# A nanobody against a Paenibacillus serine/threonine protein kinase

How can a binder hold a surface crowded with charges that water already solvates well? This site on a Paenibacillus serine/threonine protein kinase mixes an acidic loop and an aspartate-rich strand with arginines and a few nonpolar side chains. The structures and binding effects here are model predictions, and experiments might disagree.

Target sequence: MEMFHFRGTADVIIARQRGRDIAKAIGFGLVDQTIVAYIISELAVKLHSPLSGRGYMVIRTIAGCREESKLGIEVRLFDQFHGLSRVQVSSLEKLVDDMDVIRDRAHGTVMTFRKWLVSPLHID

Starting nanobody: EVQLQASGGGLVQAGGSLRLSCAASRSISFSGRRGWYRQAPGKQRELVASIYINGRAYYPDSVKGRFAISRDNAENTVYLQMNSLKPEDTAVYYCNTRNANYNDFWGQGTQVTVSS

Predicted structure:
């Protein structure tokens, strides 16, 4: 699990590269690694402008459900003040397997994005 | 709170088709994964189909090629098209949604009976 605060554009580059490295490490192919990096960049840019250290991103590997036995990557955004909405990230729906937006008056908006590795057994 | 309403079950002859639907209540939390499960008398509940927010689907071998899951995210509804039904498909069918925190929400079941 890795946490990223966005105080400048260098933080976006670091998070994107780390997400790509994690995706590669768990076995995503080049296309999916690029998609993961793109998702992270898009989300980080939305949290960055105007950033003052108020939002953050968590990137982690996840284990799948009991019936499907999947590995994946999860990106979570915690946006306390800017009120990001599902509409602002709706273009990502086609690129991810899971997407959820939870709004809480006390804790802000939490957005969750997941991409599941297709089991190698299903390919062949 | 999310409440799931499953419908479309009934009695059908072997070889026939049914389409199940499952609407969620208002208050949409798009859990990424939606699913259909079934439970026959004396057996454990088993996964029949699952679908992710991007439309990617999973099927066990017992129904692959015969069943098709789809979703309408705007209407917060999932569907299960069941073709070439066999008597062994007889079961109560349940729809499921899973939120970002892995909490499962279940609908009331709908009976599907396939006569020989």
């Amino acid at each position: 699990m890795e946490m990223f605060h966005f105080r400048g554009t260098a933080d976006v580059i670091i998070a994107r590269q780390r997400g790509r490295d994690i995706a590669k490490a768990i076995g995503f192919g080049l296309v999916d690694q690029t998609i993961v990096a793109y998702i992270i960049s898009e989300l980080a840019v939305k949290l960055h402008s105007p950033l003052s250290g108020r939002g953050y991103m968590v990137i982690r590997t996840i284990a799948g459900c009991r019936e499907e036995s999947k590995l994946g990557i999860e990106v979570r955004l915690f946006d306390q003040f800017h009120g990001l909405s599902r509409v602002q990230v709706s273009s990502l729906e086609k690129l991810v397997d899971d997407m959820d937006v939870i709004r809480d008056r006390a804790h802000g908006t939490v957005m969750t994005f997941r991409k599941w590795l297709v089991s190698p057994l299903h390919i062949d | 709170e999310v409440q799931l309403q499953a419908s479309g079950g009934g009695l059908v002859q072997a070889g026939g088709s049914l389409r199940l639907s499952c609407a969620a209540s208002r208050s949409i939390s798009f859990s990424g994964r939606r699913g259909w499960y079934r439970q026959a008398p004396g057996k454990q509940r088993e996964l029949v189909a699952s679908i992710y927010i991007n439309g990617r689907a999973y099927y066990p071998d017992s129904v692959k090629g015969r069943f098709a899951i789809s979703r309408d995210n705007a209407e917060n509804t999932v569907y299960l098209q069941m073709n070439s039904l066999k008597p062994e498909d007889t079961a109560v069918y349940y729809c499921n949604t899973r939120n970002a925190n892995y909490n499962d929400f279940w609908g009331q079941g709908t009976q599907v009976t396939v006569s020989s």

Residues are numbered sequentially along each chain, without an antibody numbering scheme. Every substitution is in the binder, and each mutant is made from and compared with the best design so far, initially the starting nanobody.

## Around the target's acidic loop and arginines

If the Y58P and Y102N mutant were made, would it lose grip on the target?

Prediction: Yes, its grip would loosen. Binder Y58 in CDR2 lies against target E68, and binder Y102 in CDR3 against target R114. The mutant has no reliable pose. Losing the broad rings may matter, but the two effects cannot be separated.

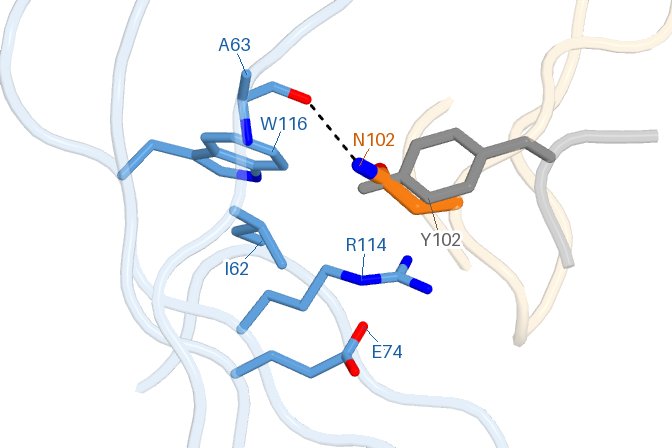
Y102N near target I62, R114 and W116, with the old side chain gray, the new one orange and target residues blue. Throughout, dashed lines are the polar contacts of just the one model drawn; the text goes by what most predictions agree on, which may be fewer bonds.

Are R33Y and I53V together likely to strengthen binding?

Prediction: No, they probably weaken it. Binder R33 in CDR1 forms a salt bridge with target E68, while I53 in CDR2 nestles against target E93 and V96 through M99. Tyrosine removes the charge and valine offers less surface. Either could hurt, and the mutant's placement is uncertain.

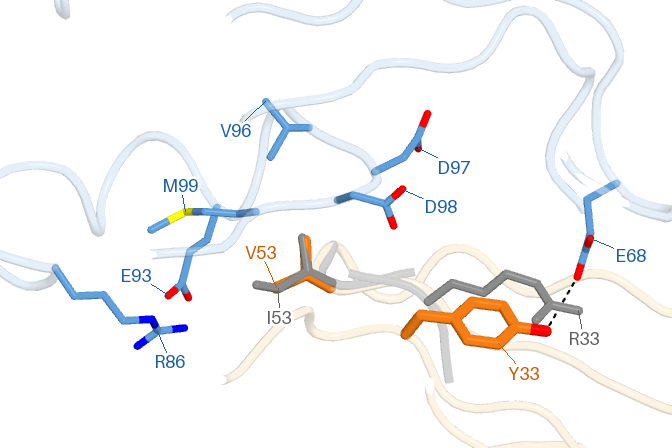
R33Y and I53V with target E68, E93 and V96 through M99.

Does S50F tend to improve or spoil binding?

Prediction: It seems to do neither. The CDR2 serine hydrogen-bonds to target E68, whereas phenylalanine only grazes target H122. Binder L47 and Y58 also leave that glutamate, so the contacts do not explain the unchanged result.

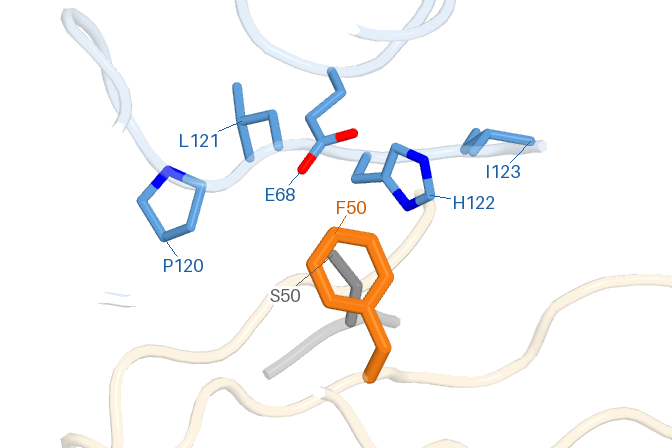
S50F with target E68 and H122.

Would a mutant carrying F30L and R56Q lose its hold?

Prediction: Yes, its hold would loosen greatly. Binder F30 in CDR1 rests on target R86. Binder R56 in CDR2 pairs with target D97, though it also sits near the positive target K70. No dependable pose emerges, and losing the ring, the salt bridge or both may be responsible.

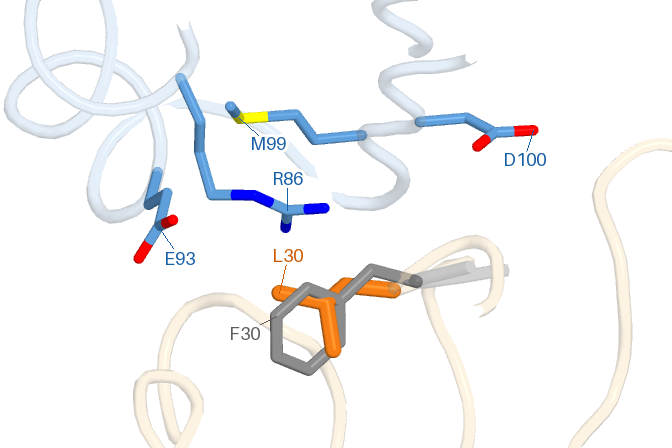
F30L near target R86, M99 and D100.

Is F30L combined with R33Y likely to strengthen binding?

Prediction: No, it probably weakens it. These CDR1 substitutions remove the ring on target R86 and the charge paired with target E68, and the model cannot settle on a pose. The drop is smaller than with F30L and R56Q, hinting that R56Q is costlier than R33Y in this background.

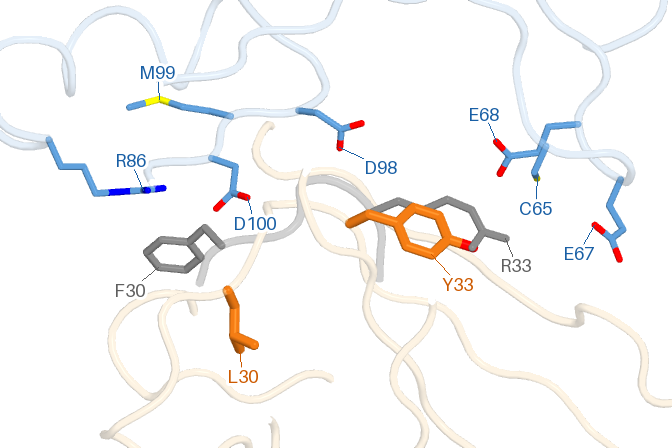
F30L and R33Y with target E68, R86 and D98.

## The target's R114 and W116 strand and its neighbours

Does Y102F tend to improve or spoil binding?

Prediction: It tends to improve it. Tyrosine touches target R114, while phenylalanine also reaches target I62 and W116. Dropping the hydroxyl plausibly suits this patch of nonpolar side chains and arginine stem. The backbone of binder A100 also gains a hydrogen bond to target R76. Y102F is carried forward.

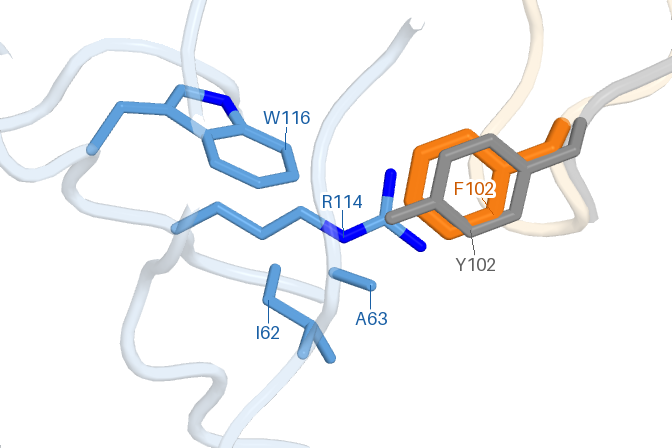
Y102F with target I62, R114 and W116.

If the G32P mutant were made, would it lose grip?

Prediction: Yes, its grip would loosen. The CDR1 glycine only brushes target D98 and M99. With proline, the nanobody docks differently and this position meets target T34 and Y38. Proline's constrained backbone may disfavor the original loop shape.

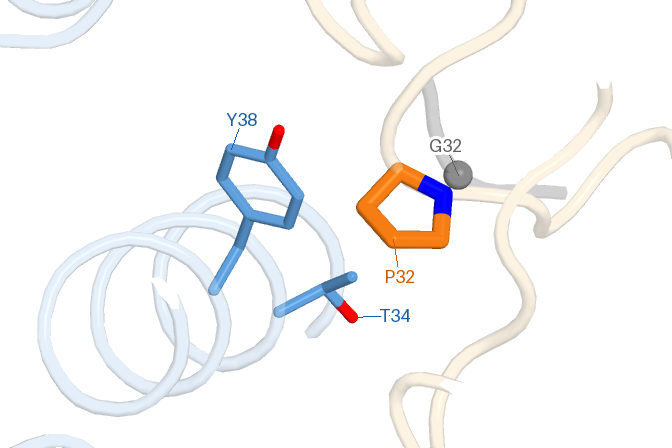
G32P near target T34 and Y38, with the old binder laid onto the new pose.

Are Y52F and F102L together likely to strengthen binding?

Prediction: Yes, likely. Binder Y52 in CDR2 hydrogen-bonds to target E68 and rests on target D97 and W116. Phenylalanine trades the bond for packing against target E68 and V118. Leucine at binder position 102 keeps target R114 and W116 but releases I62, and framework Y37 gains a hydrogen bond to target E67. Both substitutions are kept, though neither can be credited alone.

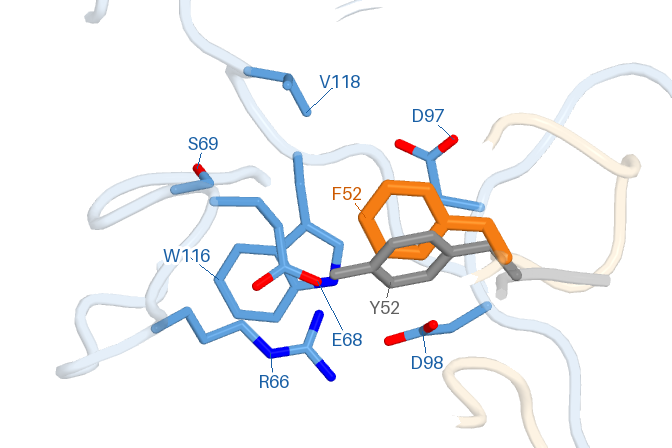
Y52F with target E68, D97, W116 and V118.

## Polar contacts across the three CDRs

Does R33K tend to improve or spoil binding?

Prediction: It tends to spoil it. Binder R33 now bridges target E67 and E68 and lies against target R66 despite their like charges. Lysine keeps the E68 bridge but loses the other bridge and the packing, and binder Y37 and L47 let go of target E67. Arginine's broad, flat tip seems to matter beyond its charge.

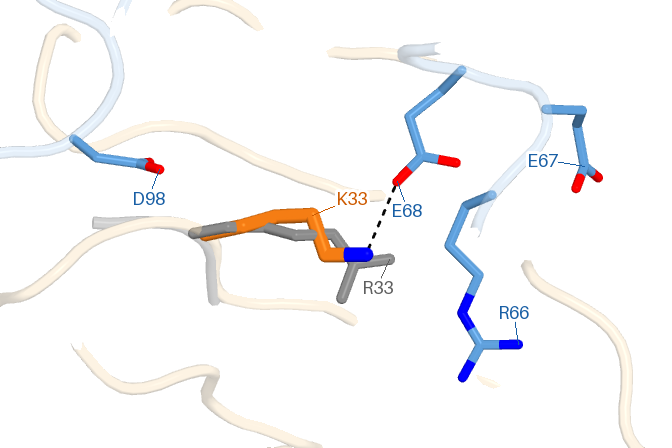
R33K with target R66, E67, E68 and D98.

Would the N99D mutant lose its hold?

Prediction: No, its hold stays about the same. Asparagine and aspartate at this CDR3 position both make only glancing contact with target R114. The new charge presumably sits too peripherally to help, and N99 stays.

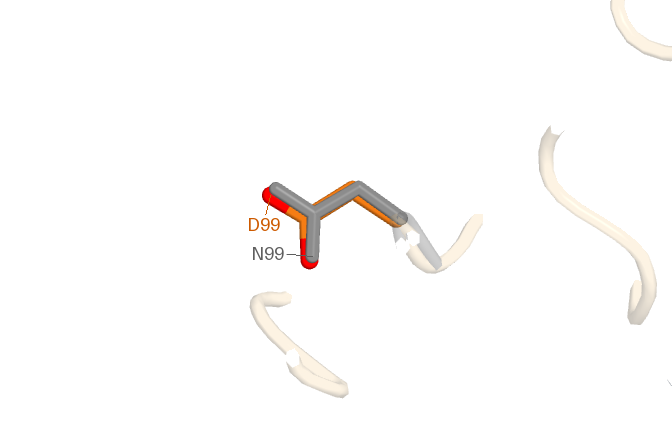
N99D, with no target residue close enough to be drawn.

Is A100S likely to strengthen binding?

Prediction: No, it is probably neutral. Both residues at this CDR3 position touch target D100 and bond through their backbone to target R76 and R114. Serine adds a hydrogen bond to that aspartate, and binder S31 gains one to target R86, but binder Y37 loses target E67. These changes may cancel, and alanine stays.

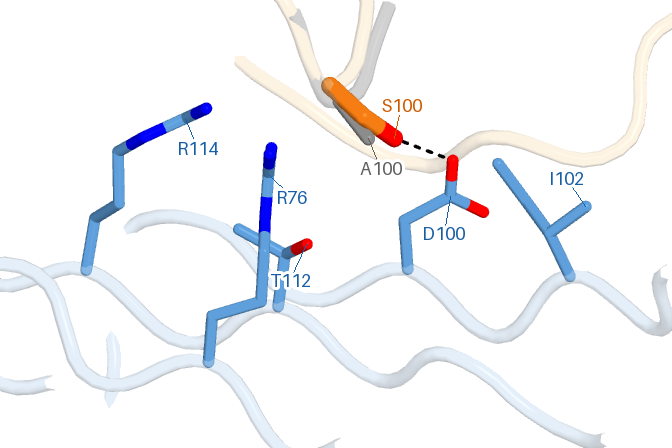
A100S with target R76, D100 and R114.

Does N54G tend to improve or spoil binding?

Prediction: It tends to improve it. The CDR2 asparagine touches target K94 and V96, hydrogen-bonding to target D97 and the V96 backbone. Glycine makes only a backbone-to-backbone bond with target V96. Its flexibility may let the loop meet the strand with less strain, outweighing the lost contacts. N54G is carried forward.

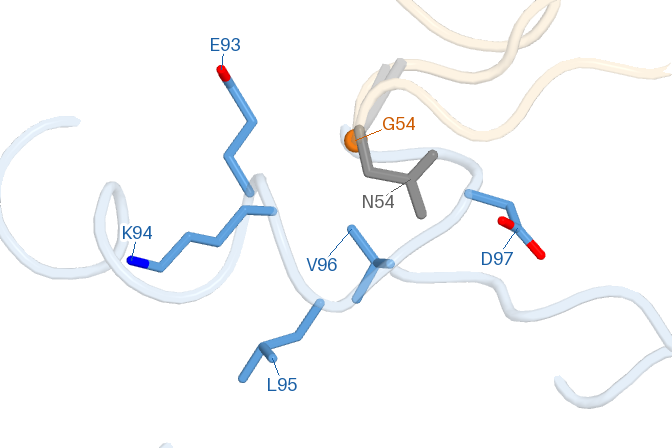
N54G with target K94, V96 and D97.

## CDR side chains facing the target's strands

If the I53Y and R56V mutant were made, would it lose grip?

Prediction: Yes, its grip would loosen sharply. Binder I53 fits against target E93 and V96 through M99. Binder R56 pairs with target D97 and now also reaches the target's W116 backbone and V118. Tyrosine may fit poorly, and valine has neither arginine's reach nor its charge, but without a trustworthy pose the cause stays open.

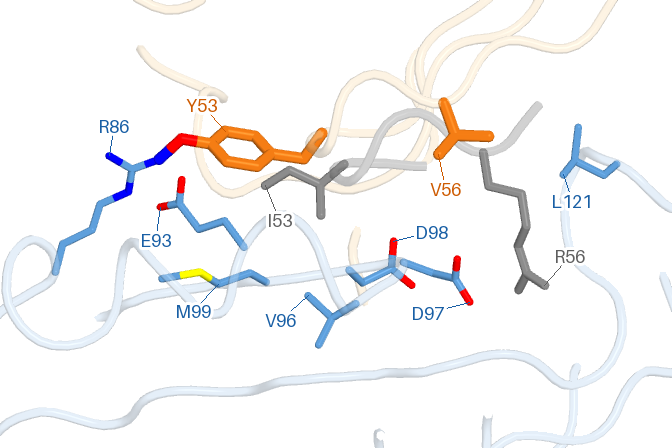
I53Y and R56V with target E93 and V96 through M99.

Is F52R likely to strengthen binding?

Prediction: No, it probably weakens it greatly. Phenylalanine lies against target E68, D97 and W116. Arginine keeps the last two and forms salt bridges with target E68 and D98, but binder R33 loses target R66 and E67. The new charge may compete with R33 and be costly to strip of water.

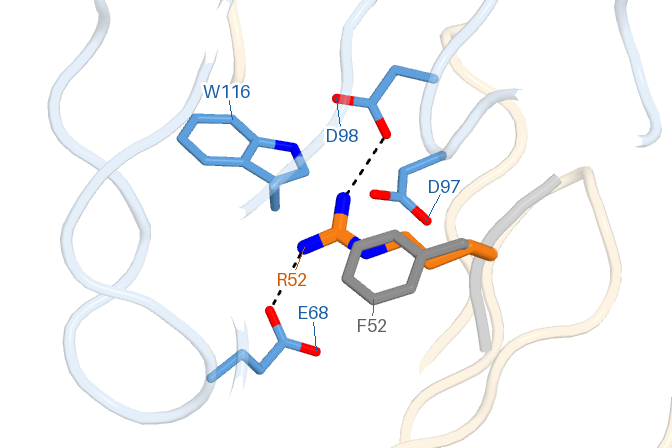
F52R with target E68, D97, D98 and W116.

Does L102E tend to improve or spoil binding?

Prediction: It tends to spoil it. Leucine covers target R114 and W116. Glutamate forms a salt bridge with R114 but abandons W116 and approaches the negative target D98. Nonpolar cover appears to be worth more here than an ion pair.

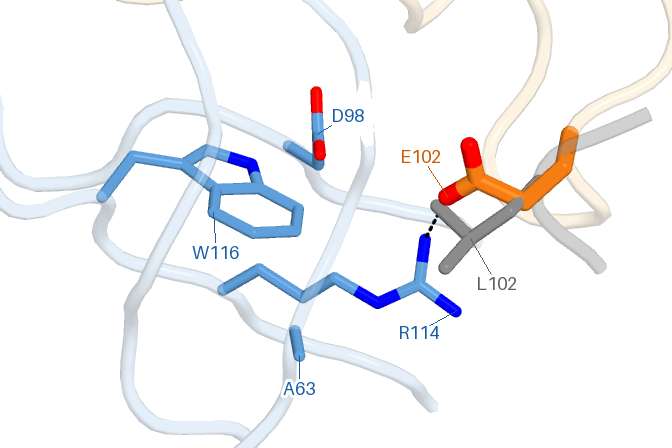
L102E with target D98, R114 and W116.

Would a mutant carrying I53F and A100Y lose its hold?

Prediction: Yes, its hold would loosen greatly. Phenylalanine keeps the backbone bond to target D97 but no longer packs against target V96, D97 or D98. Tyrosine adds contacts with target R76 and I102, while binder R33 and R98 come away from target R66. The added bulk may shift the nanobody, though neither substitution is tested alone.

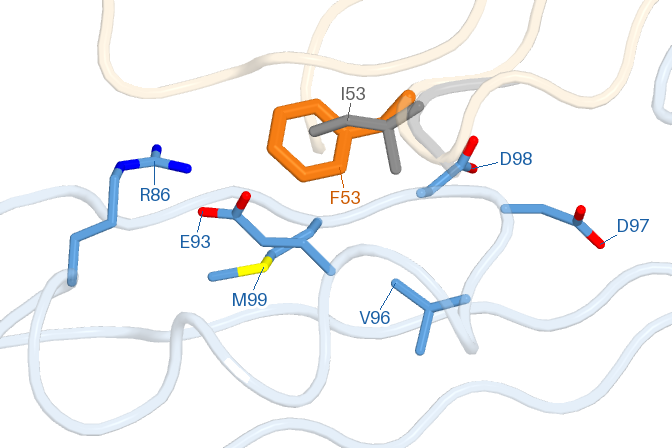
I53F with target E93 and V96 through M99.

Are Y59I and N101D together likely to strengthen binding?

Prediction: Yes, likely. Binder position 59 in CDR2 has no lasting target contact before or after, and position 101 in CDR3 only skims target R76 in either form. Longer-range attraction to that arginine is conceivable, but the contacts do not explain the gain. Both substitutions are kept.

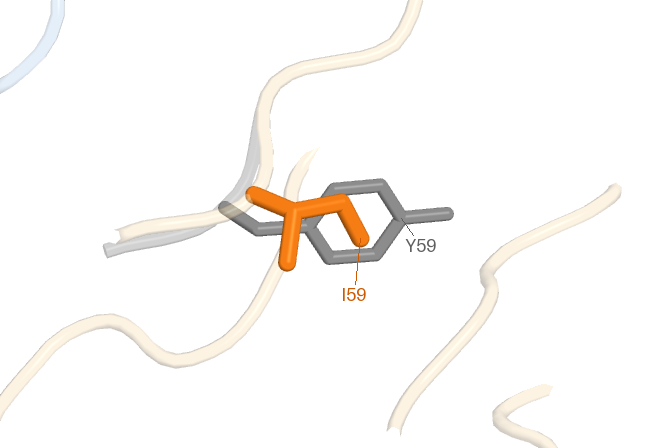
Y59I, with no target residue close enough to be drawn.

With Y59I and N101D in place, does F52R tend to improve or spoil binding?

Prediction: It tends to spoil it badly. Phenylalanine now also touches target C65 and V118, and arginine loses both while again bridging to target E68 and D98. Binder S31 loses its backbone bond to target M99, and binder R33 leaves target R66. The repeated result suggests that this position suits an uncharged ring.

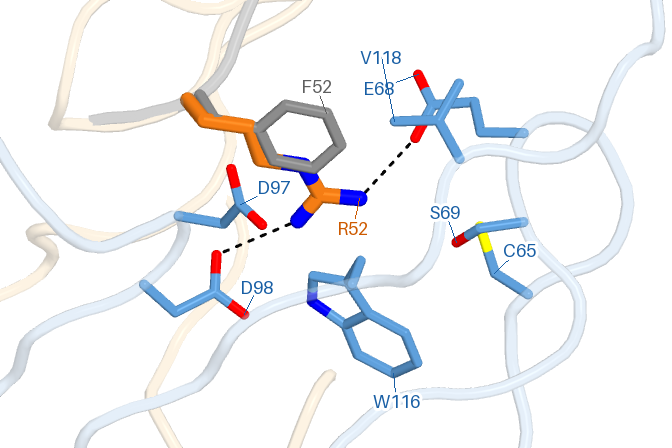
F52R with target C65, E68, D97, D98, W116 and V118.

If the S31M and L102I mutant were made, would it lose grip?

Prediction: Yes, its grip would loosen. Binder S31 in CDR1 pairs its backbone with target M99 and touches target D100, whereas methionine merely grazes that strand. Isoleucine at binder position 102 keeps target R114 but loses W116. Either loss could outweigh the new contacts of binder F30 with target D98 and D100.

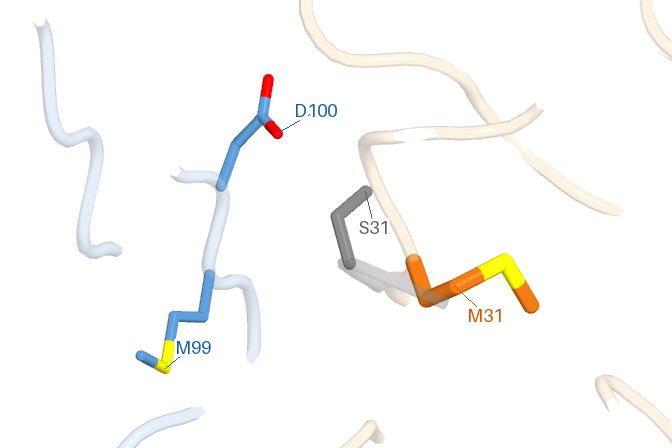
S31M with target M99 and D100.

## The whole interface

The best design overall carries Y52F, N54G, Y59I, N101D and Y102L. It is predicted to bind far better than the starting nanobody, with a confidently modelled interface.

Final nanobody: EVQLQASGGGLVQAGGSLRLSCAASRSISFSGRRGWYRQAPGKQRELVASIFIGGRAYIPDSVKGRFAISRDNAENTVYLQMNSLKPEDTAVYYCNTRNADLNDFWGQGTQVTVSS

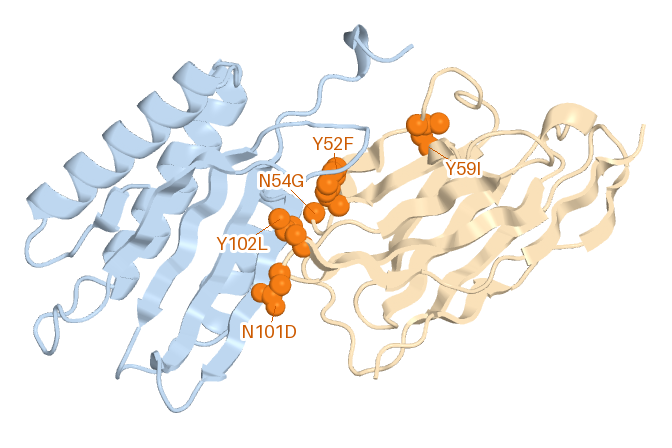
The final complex, with the target pale blue, the binder pale orange and side chains that differ from the start as orange spheres.

The predictions favor a binder that pairs its backbone with the target's V96 to M99 stretch, here through S31, I53 and G54. Glycine suits binder position 54. The case for keeping I53 and R56, which pairs with target D97, rests on double mutants.

Around target W116, the predictions favor nonpolar side chains: phenylalanine at binder position 52 and leucine or phenylalanine at 102. At the acidic loop, they favor arginine over lysine at binder position 33, spanning target E67 and E68.

The substitutions to avoid, on these predictions, are proline at binder position 32, arginine at 52, glutamate at 102 and, less certainly, large rings at 53. In this modelled site, a new salt bridge does not make up for disturbing the packing around it.